Side-chain changes in a minibinder against an SMI1/KNR4 family protein

The target, an SMI1/KNR4 family protein from Flavobacteriales: MLSFTKDDREALHQAGITAELHPAQPHLMSLDEVLQNKFALLNDYPQMGFYFIRFPDELVSMQLEGEHFQCFGKCCYGYFALNTKGNVCLLCTNNDYTDAPVVWVNHSLDEFIKSYSWLLSGVFQLKGSDTSTQEKLFAVLDKVAQQITEAIRELNPELLEEGSLWSQFIYMIEDGWFSTAYHEIFYIREGRRSL

The starting minibinder, 89 residues long: GLDLKTATAEEVKEALEKYMEEKKDVLNSQLKNSTIDPEEAKNAIVVRLTRAYKKFGSINDIYKKIDEVLEIIPSMTWRKLFKYLRENV

Co-folded model of the target and the binder:
Amino acid sequence: MLSFTKDDREALHQAGITAELHPAQPHLMSLDEVLQNKFALLNDYPQMGFYFIRFPDELVSMQLEGEHFQCFGKCCYGYFALNTKGNVCLLCTNNDYTDAPVVWVNHSLDEFIKSYSWLLSGVFQLKGSDTSTQEKLFAVLDKVAQQITEAIRELNPELLEEGSLWSQFIYMIEDGWFSTAYHEIFYIREGRRSL
Amino acid sequence: GLDLKTATAEEVKEALEKYMEEKKDVLNSQLKNSTIDPEEAKNAIVVRLTRAYKKFGSINDIYKKIDEVLEIIPSMTWRKLFKYLRENV
């Protein structure tokens, strides 16, 4: 779970994003309750949350340039949130992914969780595979990247368009960024918090 | 040196890791003001060039490509570095 820190507040402020934290109360479903009720697959990875996506402890509303969002996650590029149409967007706080301040990601939270679940399934398949030689490593990277590509194409081919977040993650798999070695380095670079 | 026509990917990886270790101070200097971690950058460069080694005529051509990457890397983000490696290697 993600607690919003001073660093988070500073990053949001520098990106022009206004954020209001709301305590989880019985009349407002917590992020955990939403995930448990709609997306049971996430219960298979409780110790990780998500490898690079963290969910907040509180319900967080955000506003950028008059647009309203409900934050449900965070990655190294910024914050995942639902807009008023229910689409998943990434509110960018740096330019590591793109120069755009807001990027469309998925049509719905359900589509996002399915997309992310395919990515995680691929990452865990890599972790469990024989990578004892470079040839074996490259073969499994290609196999996993192809499997995820086909699964996402079946789900929604728009997610594979140039510049989309999911096409970027597939490229990172092909280049070994989510392999066991890179995974450990990536966690160290993200500090000592699990992500 | 290595003959790329007969070299294994393992032999190429080992050579590139040795070259990157020799360039460690250059890499650290180029990335001193970057958000990119030097060890992660080294690994990304080695993985990509090892995957692509058969496209090169000699190991020295790969070393030259590494030198070109090191020259431009201070201006890059992770997305730009991955894109550059994919498109130019």

The binder's first helix met target Thr133 and Gln134. Its second lay against target Phe138 and Tyr182 and the acidic Asp142 and Asp175, while its fourth reached target Tyr171, Trp177 and the loop around Asp96. All structures and outcomes here were computed, not measured.

The first design, I36D+R48H+T50Y, was predicted to bind far more weakly than the start, and could not be placed reliably on the target. Binder Arg48 had formed a salt bridge with target Asp175, Thr50 had rested on target Phe138, and Ile36 had only grazed the surface. Lost charge or crowding by tyrosine may have contributed.

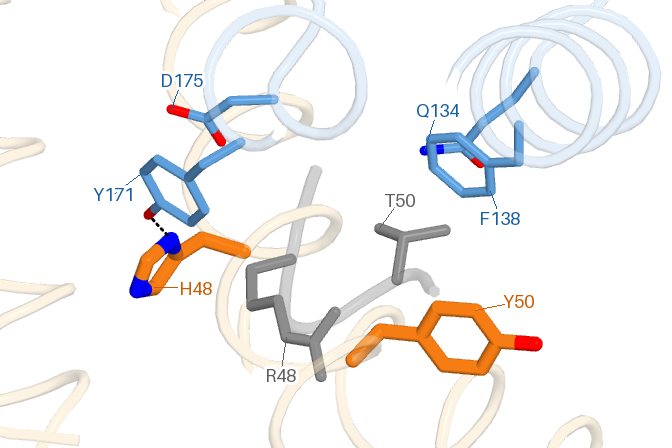
R48H and T50Y near target Phe138 and Asp175, with old side chains gray, new ones orange and target residues blue. In every panel, a dashed line is a polar contact in that particular model; a bond that most other predictions lack is treated as absent in the text.

In the V47Y+R79T variant, predicted recognition was greatly improved, making it the running best. Binder Val47 had touched target Tyr182; the larger tyrosine reached target Leu137, Phe138, Leu141, Asp175 and Gly176 and hydrogen-bonded to the Glu174 backbone. Binder Thr79 kept arginine's contacts with target Asp96 and Tyr97 and added a hydrogen bond to target Tyr77. The binder also shifted, losing its salt bridge to target Arg189, and neither mutation could be credited alone.

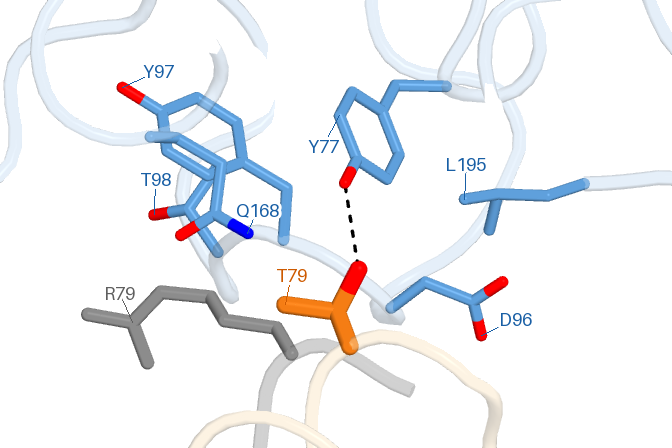
R79T near target Tyr77, Asp96 and Tyr97.

A9V+R51L sharply weakened modelled binding, leaving no dependable pose. Binder Ala9 had touched target Gln134, while Arg51 had lain on target Phe138 and paired with Asp142. Leucine could offer packing but no salt bridge, a plausible cause, although the bulkier valine might also have interfered.

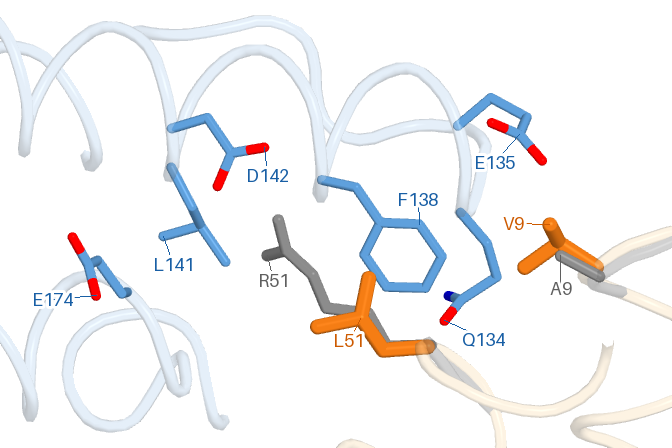
R51L and A9V, overlaid on the earlier pose, near target Gln134, Phe138 and Asp142.

Taken together, E10D+R48M+W78M appeared to favor binding in the prediction and became the running best. Binder Asp10 kept glutamate's contacts with target Thr133 and Gln134. Met48 traded the salt bridge to target Asp175 for packing, and Met78 stayed on target Trp177 but lost His183. These contacts did not explain the gain, though they showed that position 48 could do without a charge.

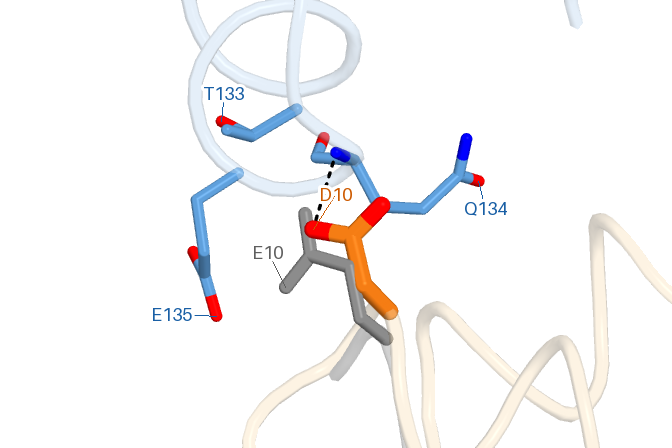
E10D near target Thr133, Gln134 and Glu135.

M48K+T79L+F82Y was expected to weaken binding. Binder Lys48 restored the salt bridge to target Asp175, and Tyr82, like phenylalanine, lay against target Asp175 and Trp177. Leu79 still touched the target but lacked threonine's hydrogen bonds to target Tyr77 and Asp96, perhaps the costliest change.

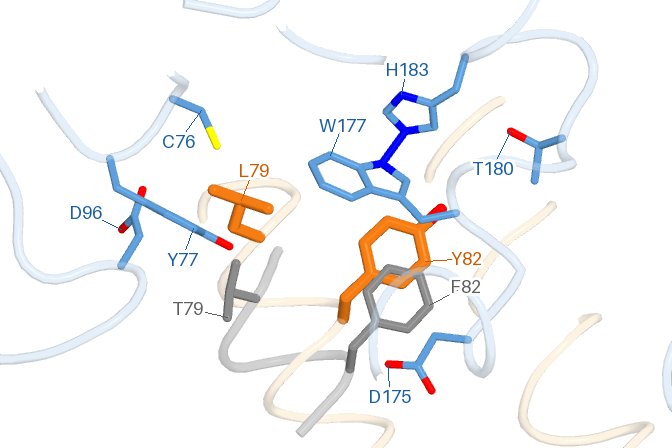
T79L and F82Y near target Tyr77, Asp96 and Trp177.

In the E40I+T77R+T79K variant, computed recognition was far poorer than in the running best, and the pose moved. Binder Ile40 lost glutamate's packing on target Ala181 and Tyr182. Arg77 made no lasting contact, and Lys79 merely rested against target Asp96, to which both threonines had hydrogen-bonded. Despite its acidity, this loop seemed to prefer short hydroxyl side chains to long positive ones.

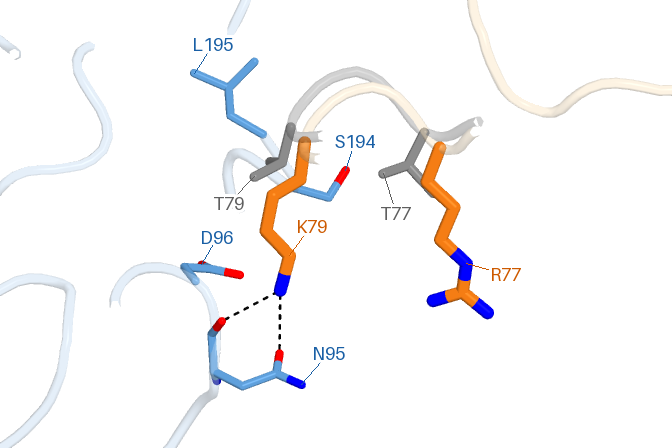
T79K and T77R near target Asn95 and Asp96, with the old binder overlaid on the new pose.

K13R+P74G left predicted binding about the same and was not kept. Binder Arg13 leaned on target Gln134 as the similarly long, positive lysine had, and position 74 made no stable contact either way.

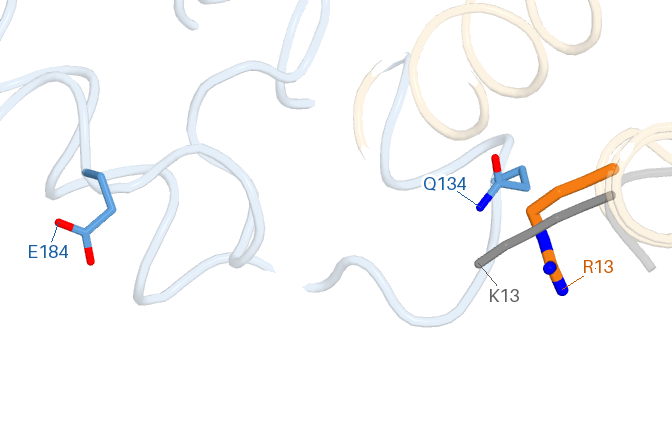
K13R near target Gln134.

As a pair, M48I+R86E appeared strongly to disfavor binding, with no credible complex predicted. Binder Met48 had touched target Asp175, and Arg86 had paired with that aspartate while lying on target Tyr171. Glutamate would probably be repelled there, though the branched isoleucine could have shared the blame.

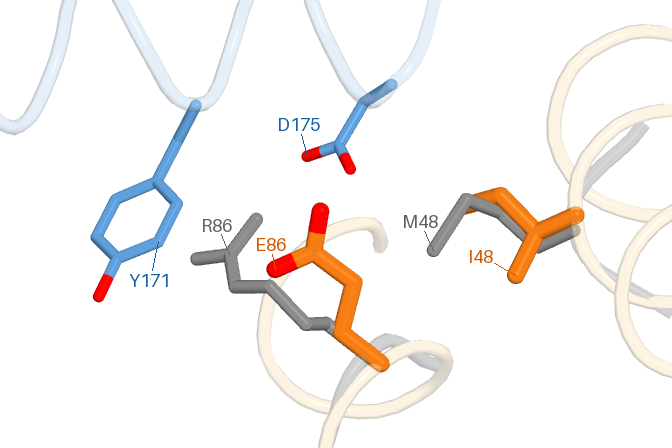
R86E and M48I, overlaid on the earlier pose, near target Tyr171 and Asp175.

Y47R+R86F was predicted to weaken binding greatly, and the binder's placement became uncertain. Arginine put a charge where binder Tyr47 had met the target's hydrophobic Leu137, Phe138 and Leu141, while phenylalanine could not replace the salt bridge from binder Arg86. Either might have been enough.

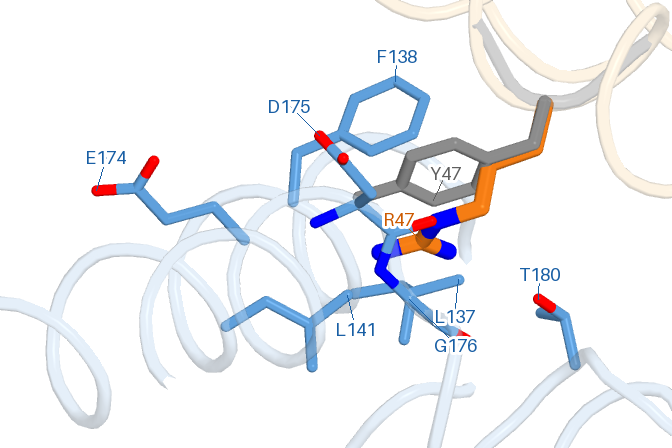
Y47R, overlaid on the earlier pose, near target Leu137, Phe138 and Leu141.

In the K24P+R51K variant, modelled recognition roughly equalled that of the running best, which stood. Binder position 24 stayed off the interface. Lys51 reproduced arginine's packing on target Phe138, salt bridge to Asp142 and hydrogen bond to the Glu174 backbone, suggesting that either long positive side chain could serve.

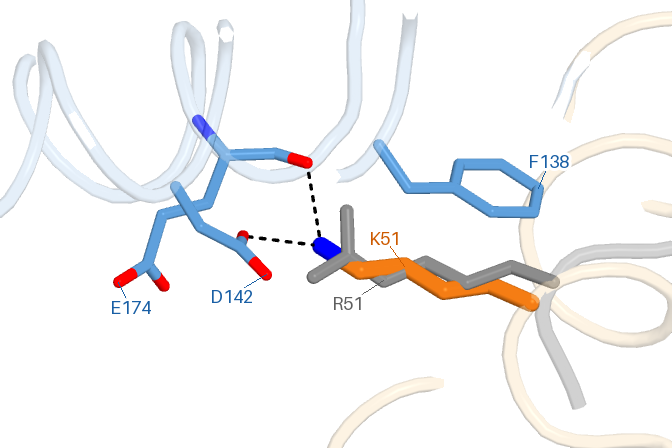
R51K near target Phe138, Asp142 and Glu174.

E40D+Y47N+K80Q left computed binding essentially unchanged and was not carried forward. Binder Asn47 gave up tyrosine's broad packing for a hydrogen bond to target Tyr182, and Gln80, like lysine, only brushed the target. New hydrogen bonds from binder Asp40 to target His183, and packing of binder Phe82 on target Tyr182, may have compensated for the missing ring.

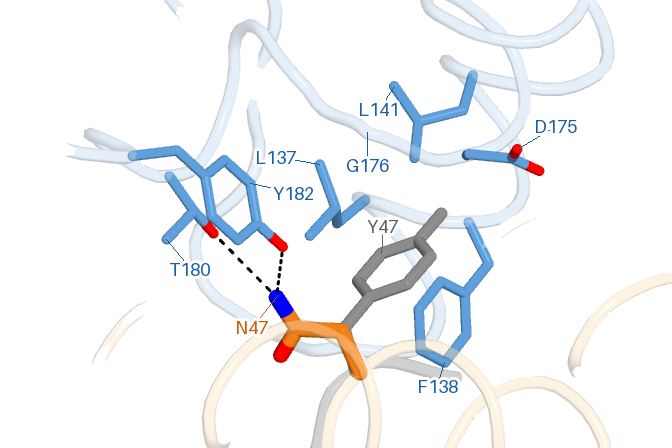
Y47N near target Phe138, Leu141 and Tyr182.

In combination, D10T+F82W appeared to disfavor binding heavily, and the model offered no trustworthy pose. Binder Asp10 had hydrogen-bonded to the backbone of target Gln134, and Phe82 had fitted against target Asp175 and Trp177. Tryptophan may have been too large, or threonine may have disturbed the first helix's contact.

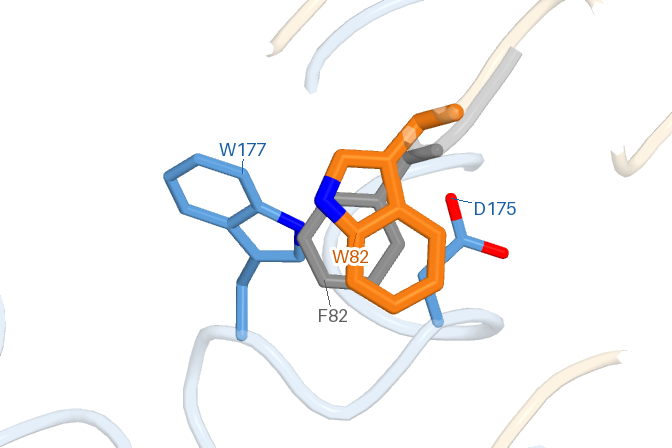
F82W near target Asp175 and Trp177.

M78F+R86E was expected to bind far more weakly, and its position could not be settled. Binder Met78 had touched target Trp177, where a rigid ring might fit less easily. Because R86E had now fared badly with different partners, charge reversal beside target Asp175 was the likelier cause.

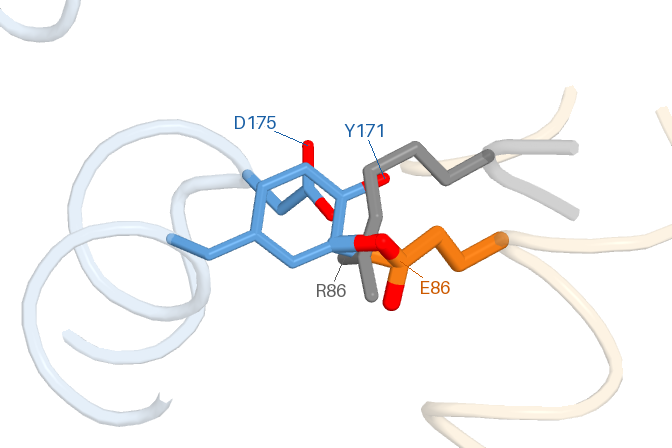
R86E near target Tyr171 and Asp175.

In the K13Q+N43Y variant, predicted recognition improved, giving a new running best. Binder Gln13 kept lysine's packing on target Gln134 and added a hydrogen bond. Where binder Asn43 had scarcely reached target Thr180, tyrosine covered target Ala181, Tyr182 and Ile185 and hydrogen-bonded to the Gly176 backbone, apparently using both ring and hydroxyl. Binder Lys80 also gained a salt bridge to target Asp99, so the benefit may have had several sources.

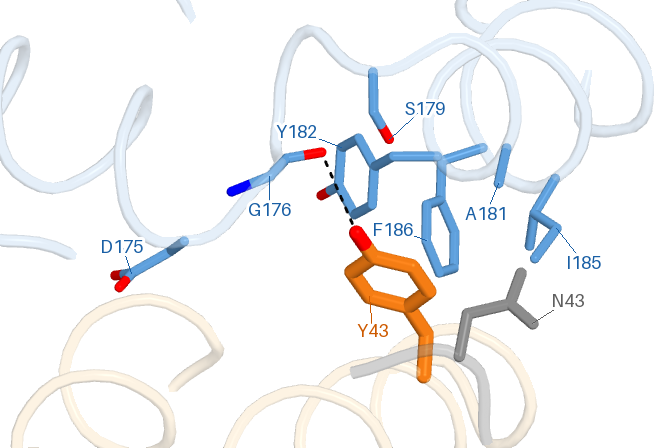
N43Y near target Gly176, Ala181, Tyr182 and Ile185.

D10Q+E40M weakened modelled binding. Binder Met40 extended glutamate's contact with target Phe186 to Tyr182 and Ile185. However, binder Gln10 lost the hydrogen bond to target Gln134 and most of its packing, while binder Ala9 and Thr50 no longer pressed on target Glu135 and Phe138. Those losses probably outweighed the added hydrophobic contact.

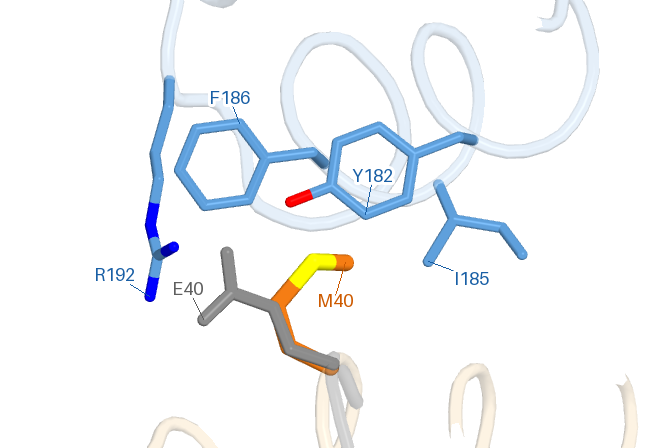
E40M near target Tyr182, Ile185 and Phe186.

Jointly, Y43L+R86Q appeared to disfavor binding severely, with no reliable arrangement predicted. Leucine lacked the ring and hydroxyl of binder Tyr43, and neutral glutamine could not form a salt bridge with target Asp175. The two effects could not be separated.

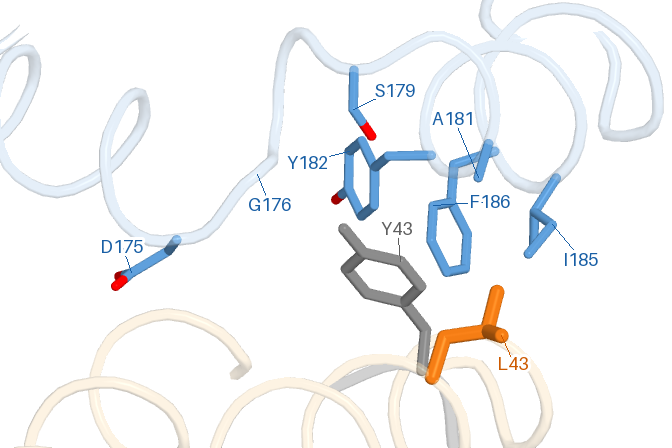
Y43L, overlaid on the earlier pose, near target Gly176, Tyr182 and Ile185.

The best design overall carried E10D+K13Q+N43Y+V47Y+R48M+W78M+R79T. It was predicted to bind far better than the start, with a confidently modelled interface.

Its sequence: GLDLKTATADEVQEALEKYMEEKKDVLNSQLKNSTIDPEEAKYAIVYMLTRAYKKFGSINDIYKKIDEVLEIIPSMTMTKLFKYLRENV

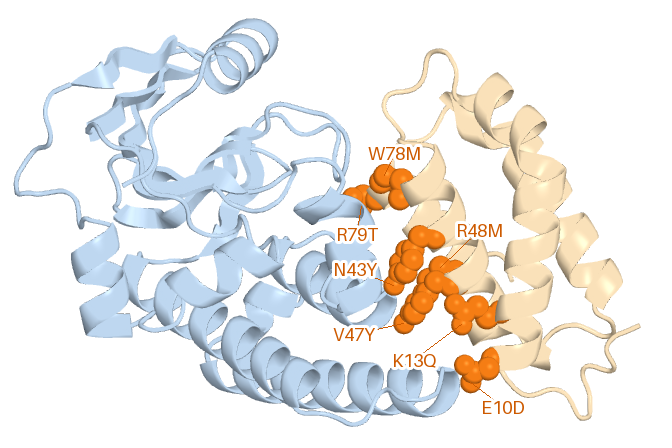
The final complex, with the target pale blue, the binder pale orange and side chains that differ from the start as orange spheres.

The predictions favored positive side chains at binder positions 51 and 86, facing target Asp142 and Asp175: arginine or lysine at 51, and arginine at 86. They favored tyrosines at 43 and 47 for hydrophobic packing and hydrogen bonds to the target backbone, although Asn47 was tolerated alongside other mutations. Threonines at binder 77 and 79 suited the target's Asp96 loop, binder Phe82 suited target Trp177, and an acidic residue at 10 with glutamine at 13 suited target Gln134. Methionine sufficed at binder 48 and 78.

The predictions argued against replacing binder Arg86, removing the charge at 51, exchanging those threonines for long or hydrophobic side chains, or adding bulk with Tyr50 or Trp82. Every design combined mutations, so each of these preferences remained an inference.